Client: The target is a PucR family transcriptional regulator from Rubrobacter: MSPEPQDLDRLLGDLGGSEVLDGFAALISPLERYDREHNSDLAKTLRVYFESNANASEAAQRLYLHRNSLNYRLLRVQSITGLDLGDPKAKLALQLGLLRATERDRANEPQHPQQVAGNGDRNSQG

The starting nanobody, numbered sequentially along its chain, is: QVQLQESGGGLVQAGGSLRLSCAASGSTSRISYFGWYRQAPGKQREFVAISVLVFDISAGSVKGRFTISRDNAKNTVYLQMNSLEPEDTAVYYCNVKASKPEYWGQGTQVTVSA

The two are predicted to dock like this:
């Protein structure tokens, strides 16, 4: 009998929590830094691209972008990360990095927005 | 705590080769990955290669020319750099993760003359 769908989500969540993937998350960090510095959504673009089974037309539709705008964003992703999205090993590495980065972001989020006055000098990352 | 020492850099003519080494010492049990990064003057540090689990991955710009390898018994990682181009000129940094936080070497200069 095949595992339940929620078992797969649990396995992926557990994997994303593993420090063994920290090296892959480092491949994503330059993209996240670029997004923060430029108020852009390249990391989200890459995530939607992979969720669309690496289909650029579908990803563009989901992101409400023209196909040319999506293609430009993917070229920027390759330039910033240094990885070729046409290379299957690089695609897998980026997906593992995104999985780890998403889980690290969830673990580092404030629990509740109760302490608005106390967060003027902090960020969620060191 | 982990201490990293890069070596093997230097001046080389375009088309030549260099082999960089990074030896880890100190509390080196359970080093889980090694990486190589580089920073050219006026540019941000960029990914070159990483060895983690069964994966050895090089950046697209150096794929086929640079190969990462490691000797776990000596806690040493290597970067074999072939067919060097002037654009490869940079300070090369070794990076490891054994626990949090990450550890970085001081860097070794690679200069490729035309």
């Amino acid at each position: 009998m095949s595992p339940e769908p929620q078992d797969l989500d649990r396995l992926l969540g557990d994997l994303g929590g593993s420090e063994v993937l920290d090296g892959f998350a480092a491949l994503i960090s330059p993209l996240e830094r670029y997004d923060r510095e430029h108020n852009s959504d390249l990391a989200k673009t890459l995530r939607v691209y992979f969720e669309s089974n690496a289909n650029a037309s579908e990803a563009a539709q989901r992101l409400y972008l023209h196909r040319n705008s999506l293609n430009y964003r993917l070229l920027r992703v390759q330039s910033i990360t240094g990885l070729d999205l046409g290379d299957p090993k690089a695609k897998l590495a980026l997906q593992l990095g995104l999985l780890r980065a998403t889980e690290r972001d969830r673990a580092n989020e404030p629990q509740h927005p109760q302490q608005v006055a106390g967060n003027g000098d902090r960020n969620s990352q060191g | 705590q982990v201490q990293l020492q890069e070596s093997g850099g230097g001046l080389v003519q375009a088309g030549g080769s260099l082999r960089l080494s990074c030896a880890a010492s100190g509390s080196t049990s359970r080093i889980s990955y090694f990486g190589w990064y580089r920073q050219a003057p006026g540019k941000q540090r960029e990914f070159v290669a990483i060895s983690v689990l069964v994966f050895d991955i090089s950046a697209g710009s150096v794929k086929g020319r640079f190969t990462i390898s490691r000797d776990n018994a000596k806690n040493t990682v290597y970067l074999q750099m072939n067919s060097l181009e002037p654009e490869d000129t940079a300070v090369y940094y070794c990076n490891v993760k054994a626990s949090k936080p990450e550890y970085w070497g001081q860097g070794t200069q690679v200069t490729v003359s035309a």

Consultant: All structures and binding outcomes here come from computational prediction, not from laboratory measurement.

Client: What does I57D do in the binder's CDR2?

Consultant: It is predicted to diminish binding. I57 rests against the target's K89, and with aspartate there is no reliable placement for the binder. An acid beside a lysine can look attractive, but this contact probably depends on the lysine's hydrocarbon stem, which suits isoleucine. The starting design remains the baseline.

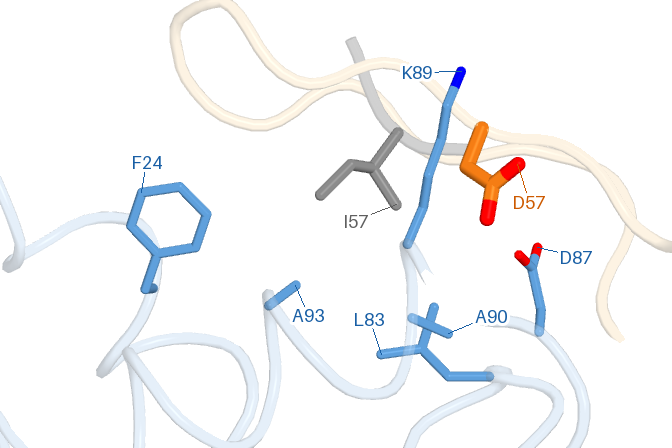
I57D near the target's F24, L83, D87, K89, A90 and A93, with the old side chain gray, the new one orange and target residues blue. Here and below, any dashes link polar atoms that lie close in one sampled model; some don't hold up in repeat predictions, and the text doesn't count them.

Client: And A59Q, further along CDR2?

Consultant: Computed binding goes down. A59 only grazes G82 in a target loop, and the glutamine variant has no dependable pose. A longer side chain might disturb the neighboring backbone hydrogen bond between the binder's G60 and G82. A59 stays.

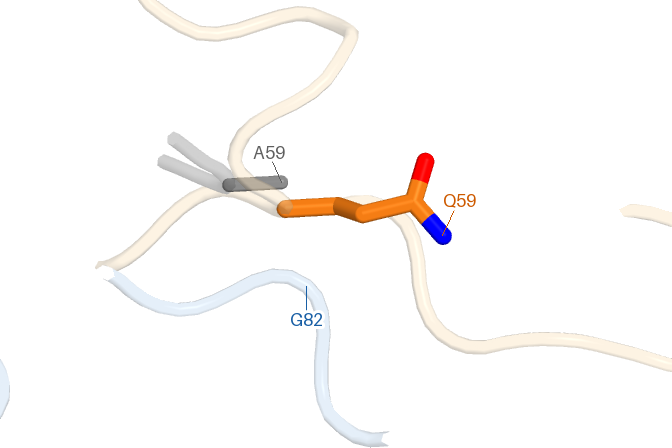
A59Q beside the target's G82.

Client: What about S32L in CDR1?

Consultant: This variant is predicted to bind better. Serine has no lasting contact with the target, whereas leucine lies against the helical residues E19 and V20. The binder's R30 also gains a salt bridge to E19. The added nonpolar surface plausibly settles CDR1 against the helix, helping that charge pair form. S32L joins the baseline.

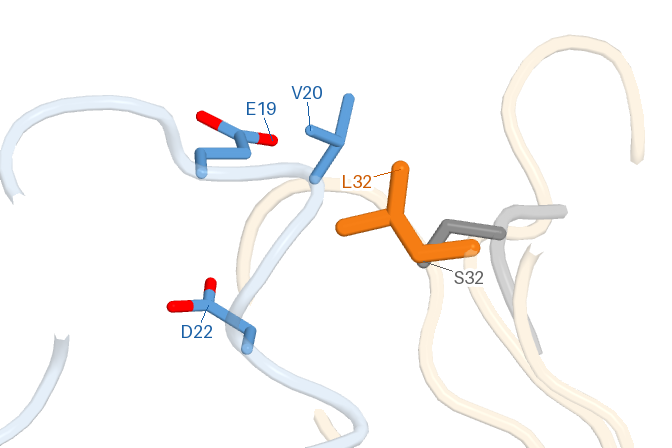
S32L with the target's E19, V20 and D22, the old binder superimposed on the new pose.

Client: How does K97L in CDR3 fare?

Consultant: It is predicted to bind far worse. K97 lies against the target's D22, and the leucine variant cannot be placed with confidence. Removing a positive charge beside an aspartate likely leaves that acid without a suitable partner. The baseline keeps lysine.

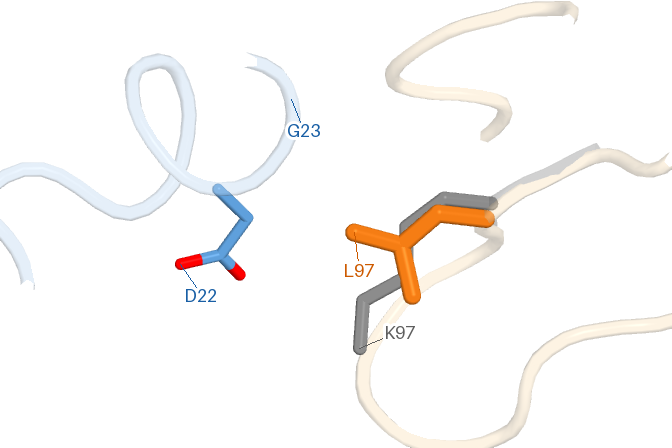
K97L near the target's D22 and G23, the variant superimposed on the earlier pose.

Client: What happens with F55L in CDR2?

Consultant: Computed binding drops. Both phenylalanine and leucine touch the target's F24 and L92, so the partners alone don't explain it. The broader aromatic ring may cover this hydrophobic patch more fully. F55 is retained.

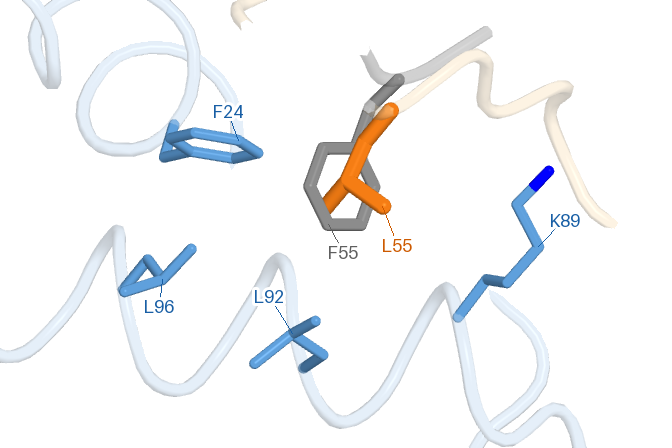
F55L among the target's F24, K89, L92 and L96.

Client: And V52I, also in CDR2?

Consultant: That is predicted to diminish binding sharply. V52 sits against the target's G23 and F24, while the isoleucine variant finds no convincing pose. The extra carbon may be hard to accommodate in the loop as it stands. The baseline is unchanged.

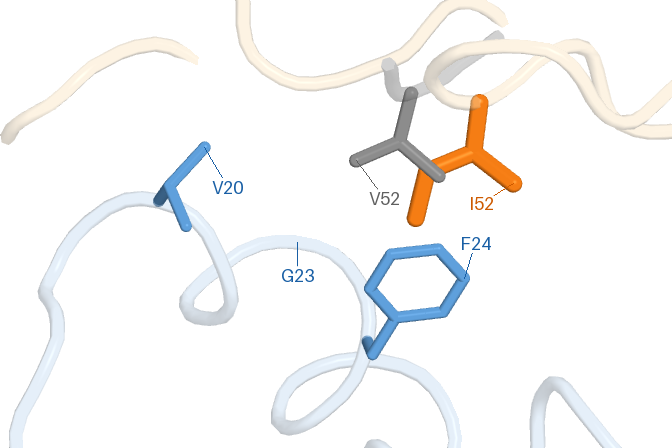
V52I beside the target's V20, G23 and F24.

Client: What about V52I+L53G?

Consultant: The pair is predicted to boost binding greatly. I52 holds valine's contacts with G23 and F24, while G53 gives up leucine's contact with F24. Nearby, the binder's F55 trades the target's L92 for A93, and I57 gains L83 and A90.

Since V52I alone fares badly, glycine may supply the room or backbone freedom that lets isoleucine fit and CDR2 reseat. L53G has no variant of its own, so I can't say whether isoleucine adds anything. Both changes enter the baseline.

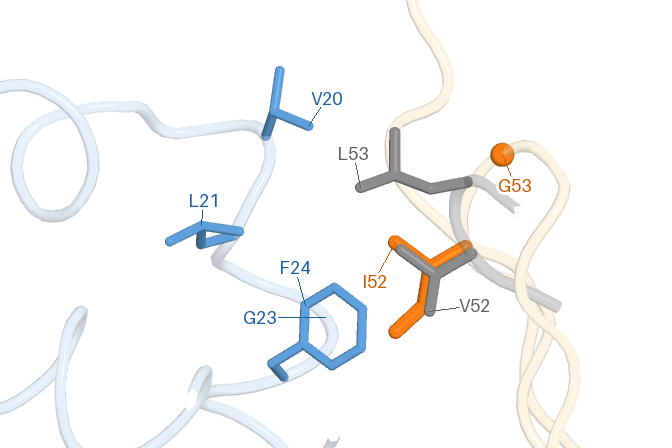
V52I+L53G with the target's V20, L21, G23 and F24.

Client: What does R30G do in CDR1?

Consultant: Computed binding falls steeply. Glycine cannot make arginine's salt bridge to the target's E19, and the pose becomes uncertain. That suggests the charge pair is an anchor, although glycine could also loosen the loop. R30 stays.

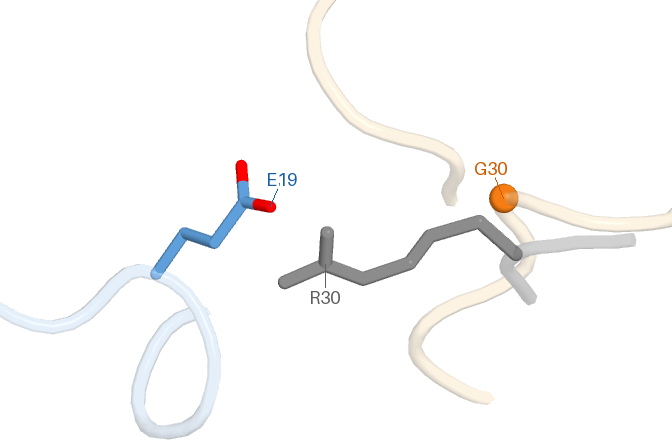
R30G near the target's E19, the variant superimposed on the earlier pose.

Client: How about F34M+K97L, in CDR1 and CDR3?

Consultant: This variant is predicted to bind much worse. F34 has no persistent target contact, but in this baseline K97 forms a salt bridge to D22. With both replaced, no trustworthy pose emerges. Losing the charge is the likely cause, given the earlier K97L result, though the effect of F34M cannot be separated. Neither is kept.

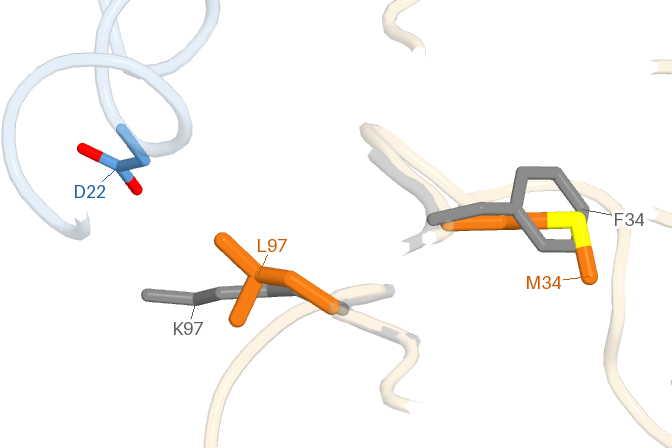
F34M+K97L with the target's D22, the variant superimposed on the earlier pose.

Client: And I50V in CDR2?

Consultant: It is predicted to diminish binding substantially. I50 leans on the target's G23, and with valine the binder's position is unresolved. Glycine has no side chain, so a partner must reach right to the helix backbone, and valine may fall short. I50 remains.

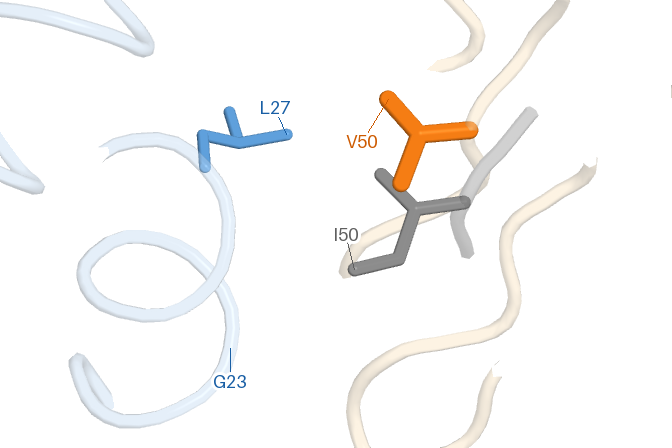
I50V near the target's G23 and L27.

Client: What does P101T do in CDR3?

Consultant: Computed binding goes up. Neither proline nor threonine touches the target consistently, so the contacts offer no explanation. Releasing proline's backbone constraint might help CDR3 indirectly, but that is conjecture. P101T is carried into the baseline.

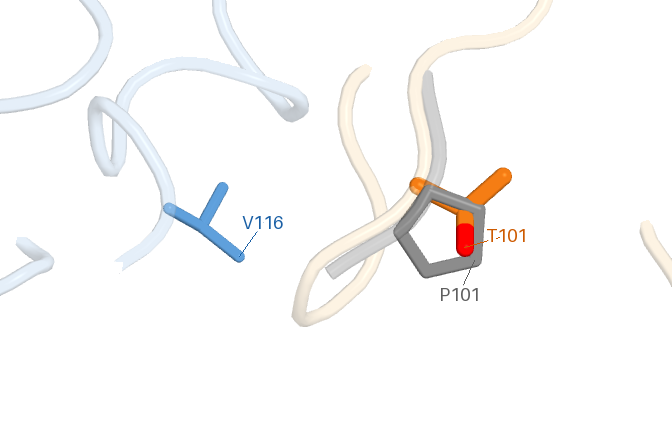
P101T shown with the target's V116.

Client: How does Y33W in CDR1 turn out?

Consultant: It is predicted to bind worse. Tyrosine covers the target's D22 and G23; tryptophan keeps G23 but exchanges D22 for A26, a turn along the helix. The larger ring's new contact apparently does not make up for the lost one. The baseline keeps Y33.

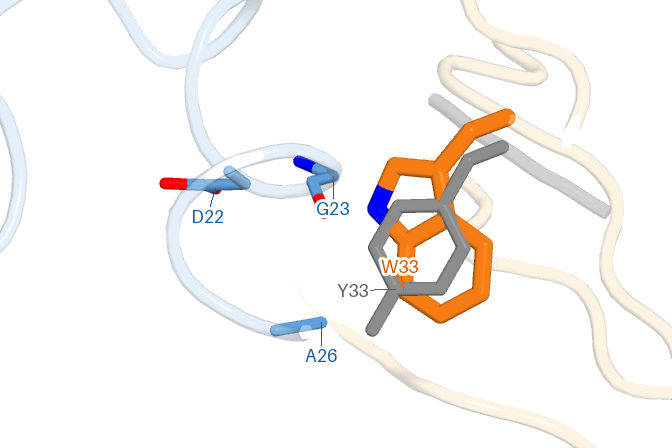
Y33W against the target's D22, G23 and A26.

Client: And its neighbor, L32F?

Consultant: Computed binding goes down markedly. L32 rests against the target's E19, and phenylalanine leaves the complex without a credible pose. With leucine favored over both serine and phenylalanine, this spot seems to suit a medium-sized nonpolar side chain, and a rigid ring may crowd it. L32 stays.

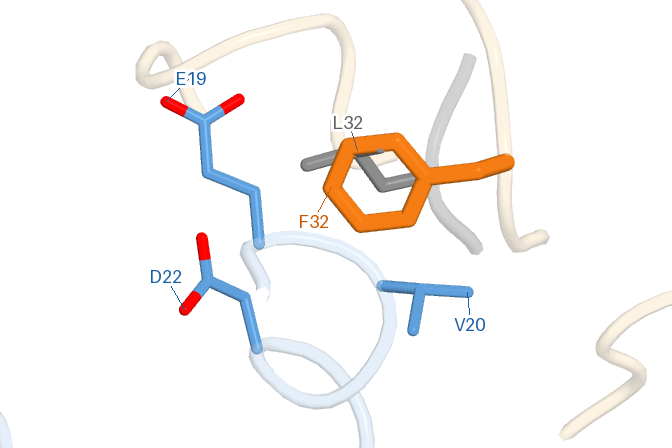
L32F near the target's E19, V20 and D22.

Client: What does I50V do now that the baseline includes P101T?

Consultant: Again it is predicted to bind far worse. Valine loses isoleucine's contact with G23 and only brushes the target's L27, and the binder shifts. Y33 loses D22, I57 loses L83, and F55 moves from A93 to L92. Isoleucine's extra carbon thus appears to help position the wider interface, and I50 is retained.

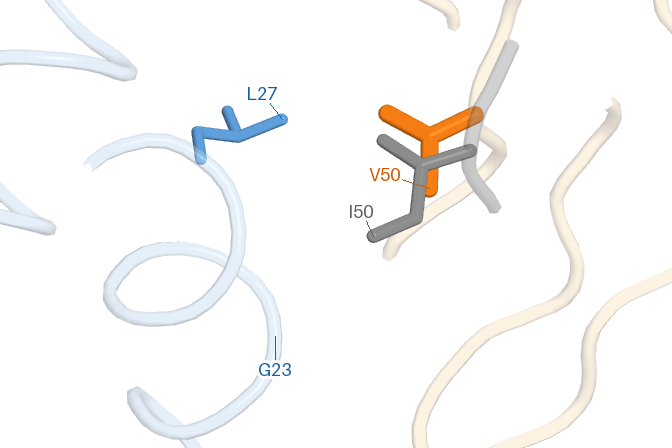
I50V with the target's G23 and L27.

Client: What about Y33I?

Consultant: That is predicted to diminish binding heavily. Isoleucine keeps tyrosine's contact with G23 but not with D22, and the binder moves. Its R30 and L32 both lose the target's E19, and its framework residue F47 loses L27, while F55 gains L92. A smaller, branched side chain seems unable to hold CDR1 in place on the helix. The change is dropped.

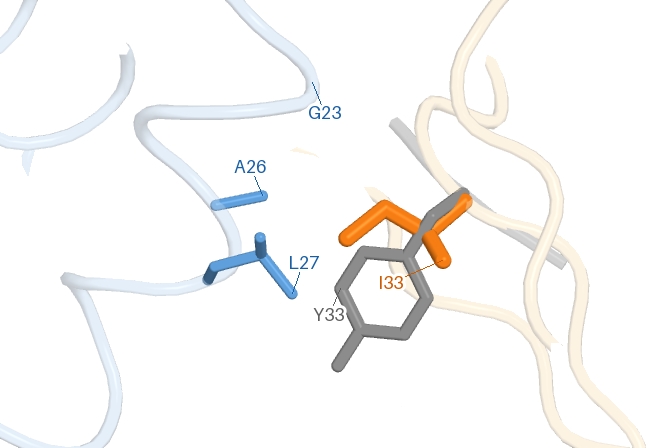
Y33I near the target's G23, A26 and L27, the old binder superimposed on the new pose.

Client: And Y33F?

Consultant: Computed binding is far lower. Tyrosine contacts D22 and G23, yet phenylalanine, lacking only the hydroxyl, yields no reliable pose. The hydroxyl may suit the polar surroundings of D22, though no specific hydrogen bond is established. All three replacements point to a need for both tyrosine's shape and its polar tip, so Y33 stays.

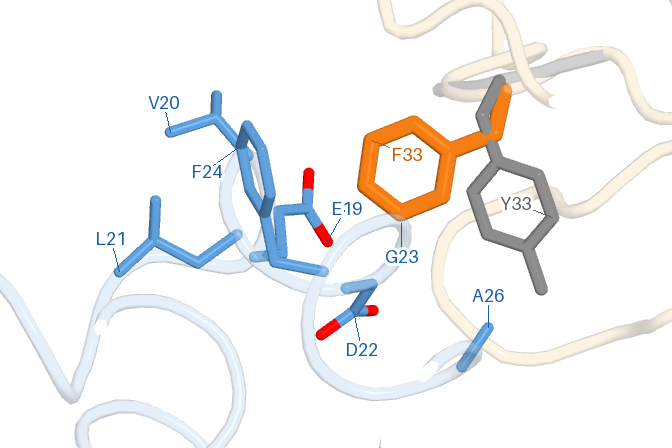
Y33F beside the target's helix from E19 to A26, the variant superimposed on the earlier pose.

Client: How does K97R+E102Q in CDR3 fare?

Consultant: The pair is predicted to bind much worse. K97 both lies against D22 and forms a salt bridge with it, whereas E102 has no stable target contact. The variant's placement is uncertain. Arginine preserves the charge but may fit poorly, or E102Q may disturb the loop; this variant cannot distinguish the two. Neither is adopted.

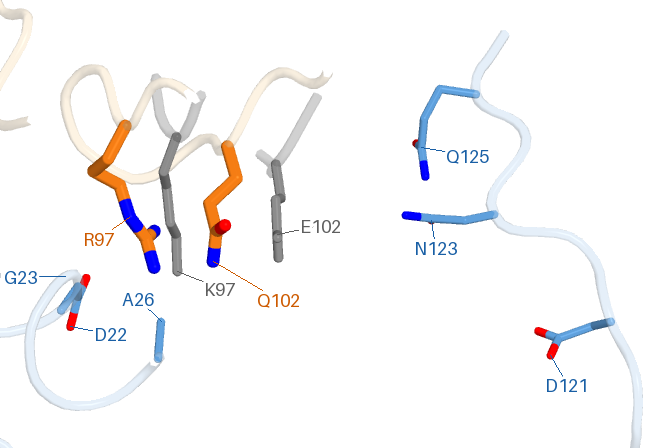
K97R+E102Q with the target's D22, G23, A26, D121, N123 and Q125.

Client: Which design comes out best overall?

Consultant: The one carrying S32L+V52I+L53G+P101T. It is predicted to bind far better than the starting nanobody, with a confidently modelled interface.

Its sequence is: QVQLQESGGGLVQAGGSLRLSCAASGSTSRILYFGWYRQAPGKQREFVAISIGVFDISAGSVKGRFTISRDNAKNTVYLQMNSLEPEDTAVYYCNVKASKTEYWGQGTQVTVSA

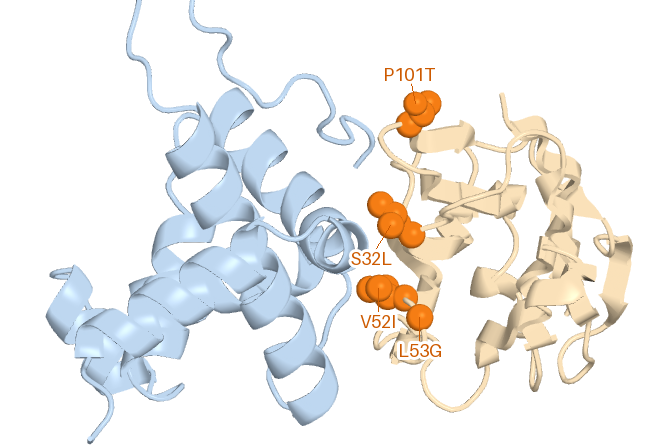
The final complex, with the target pale blue, the binder pale orange and side chains that differ from the start as orange spheres.

Client: So what does this target want from a binder?

Consultant: The predictions favor positive charges at the acidic end of the target's helix: the binder's R30 for E19 and K97 for D22. Between them, they favor a medium-sized aliphatic residue at binder position 32 and tyrosine at 33, spanning D22 and G23.

The target's G23 and F24 call for close nonpolar contact, supplied by the binder's I50 and by I52 when paired with G53. An aromatic F55 and an aliphatic I57 cover the patch formed by the target's F24, L83, K89, A90 and A93. Threonine is favored over proline at binder position 101, for reasons that remain unclear.

The modelled interface also includes the binder's F47 against L27 and L83, backbone hydrogen bonds from D56 to K89 and G60 to G82, and a salt bridge from K63 to D87. No variant tests those binder residues directly.

The predictions argue against removing the charges at binder positions 30 and 97, putting an acid at 57, shrinking 50 or 55, enlarging 59, placing phenylalanine at 32, or replacing Y33, even with another aromatic. They also disfavor enlarging 52 while leucine remains at 53, so those neighbors are best designed together.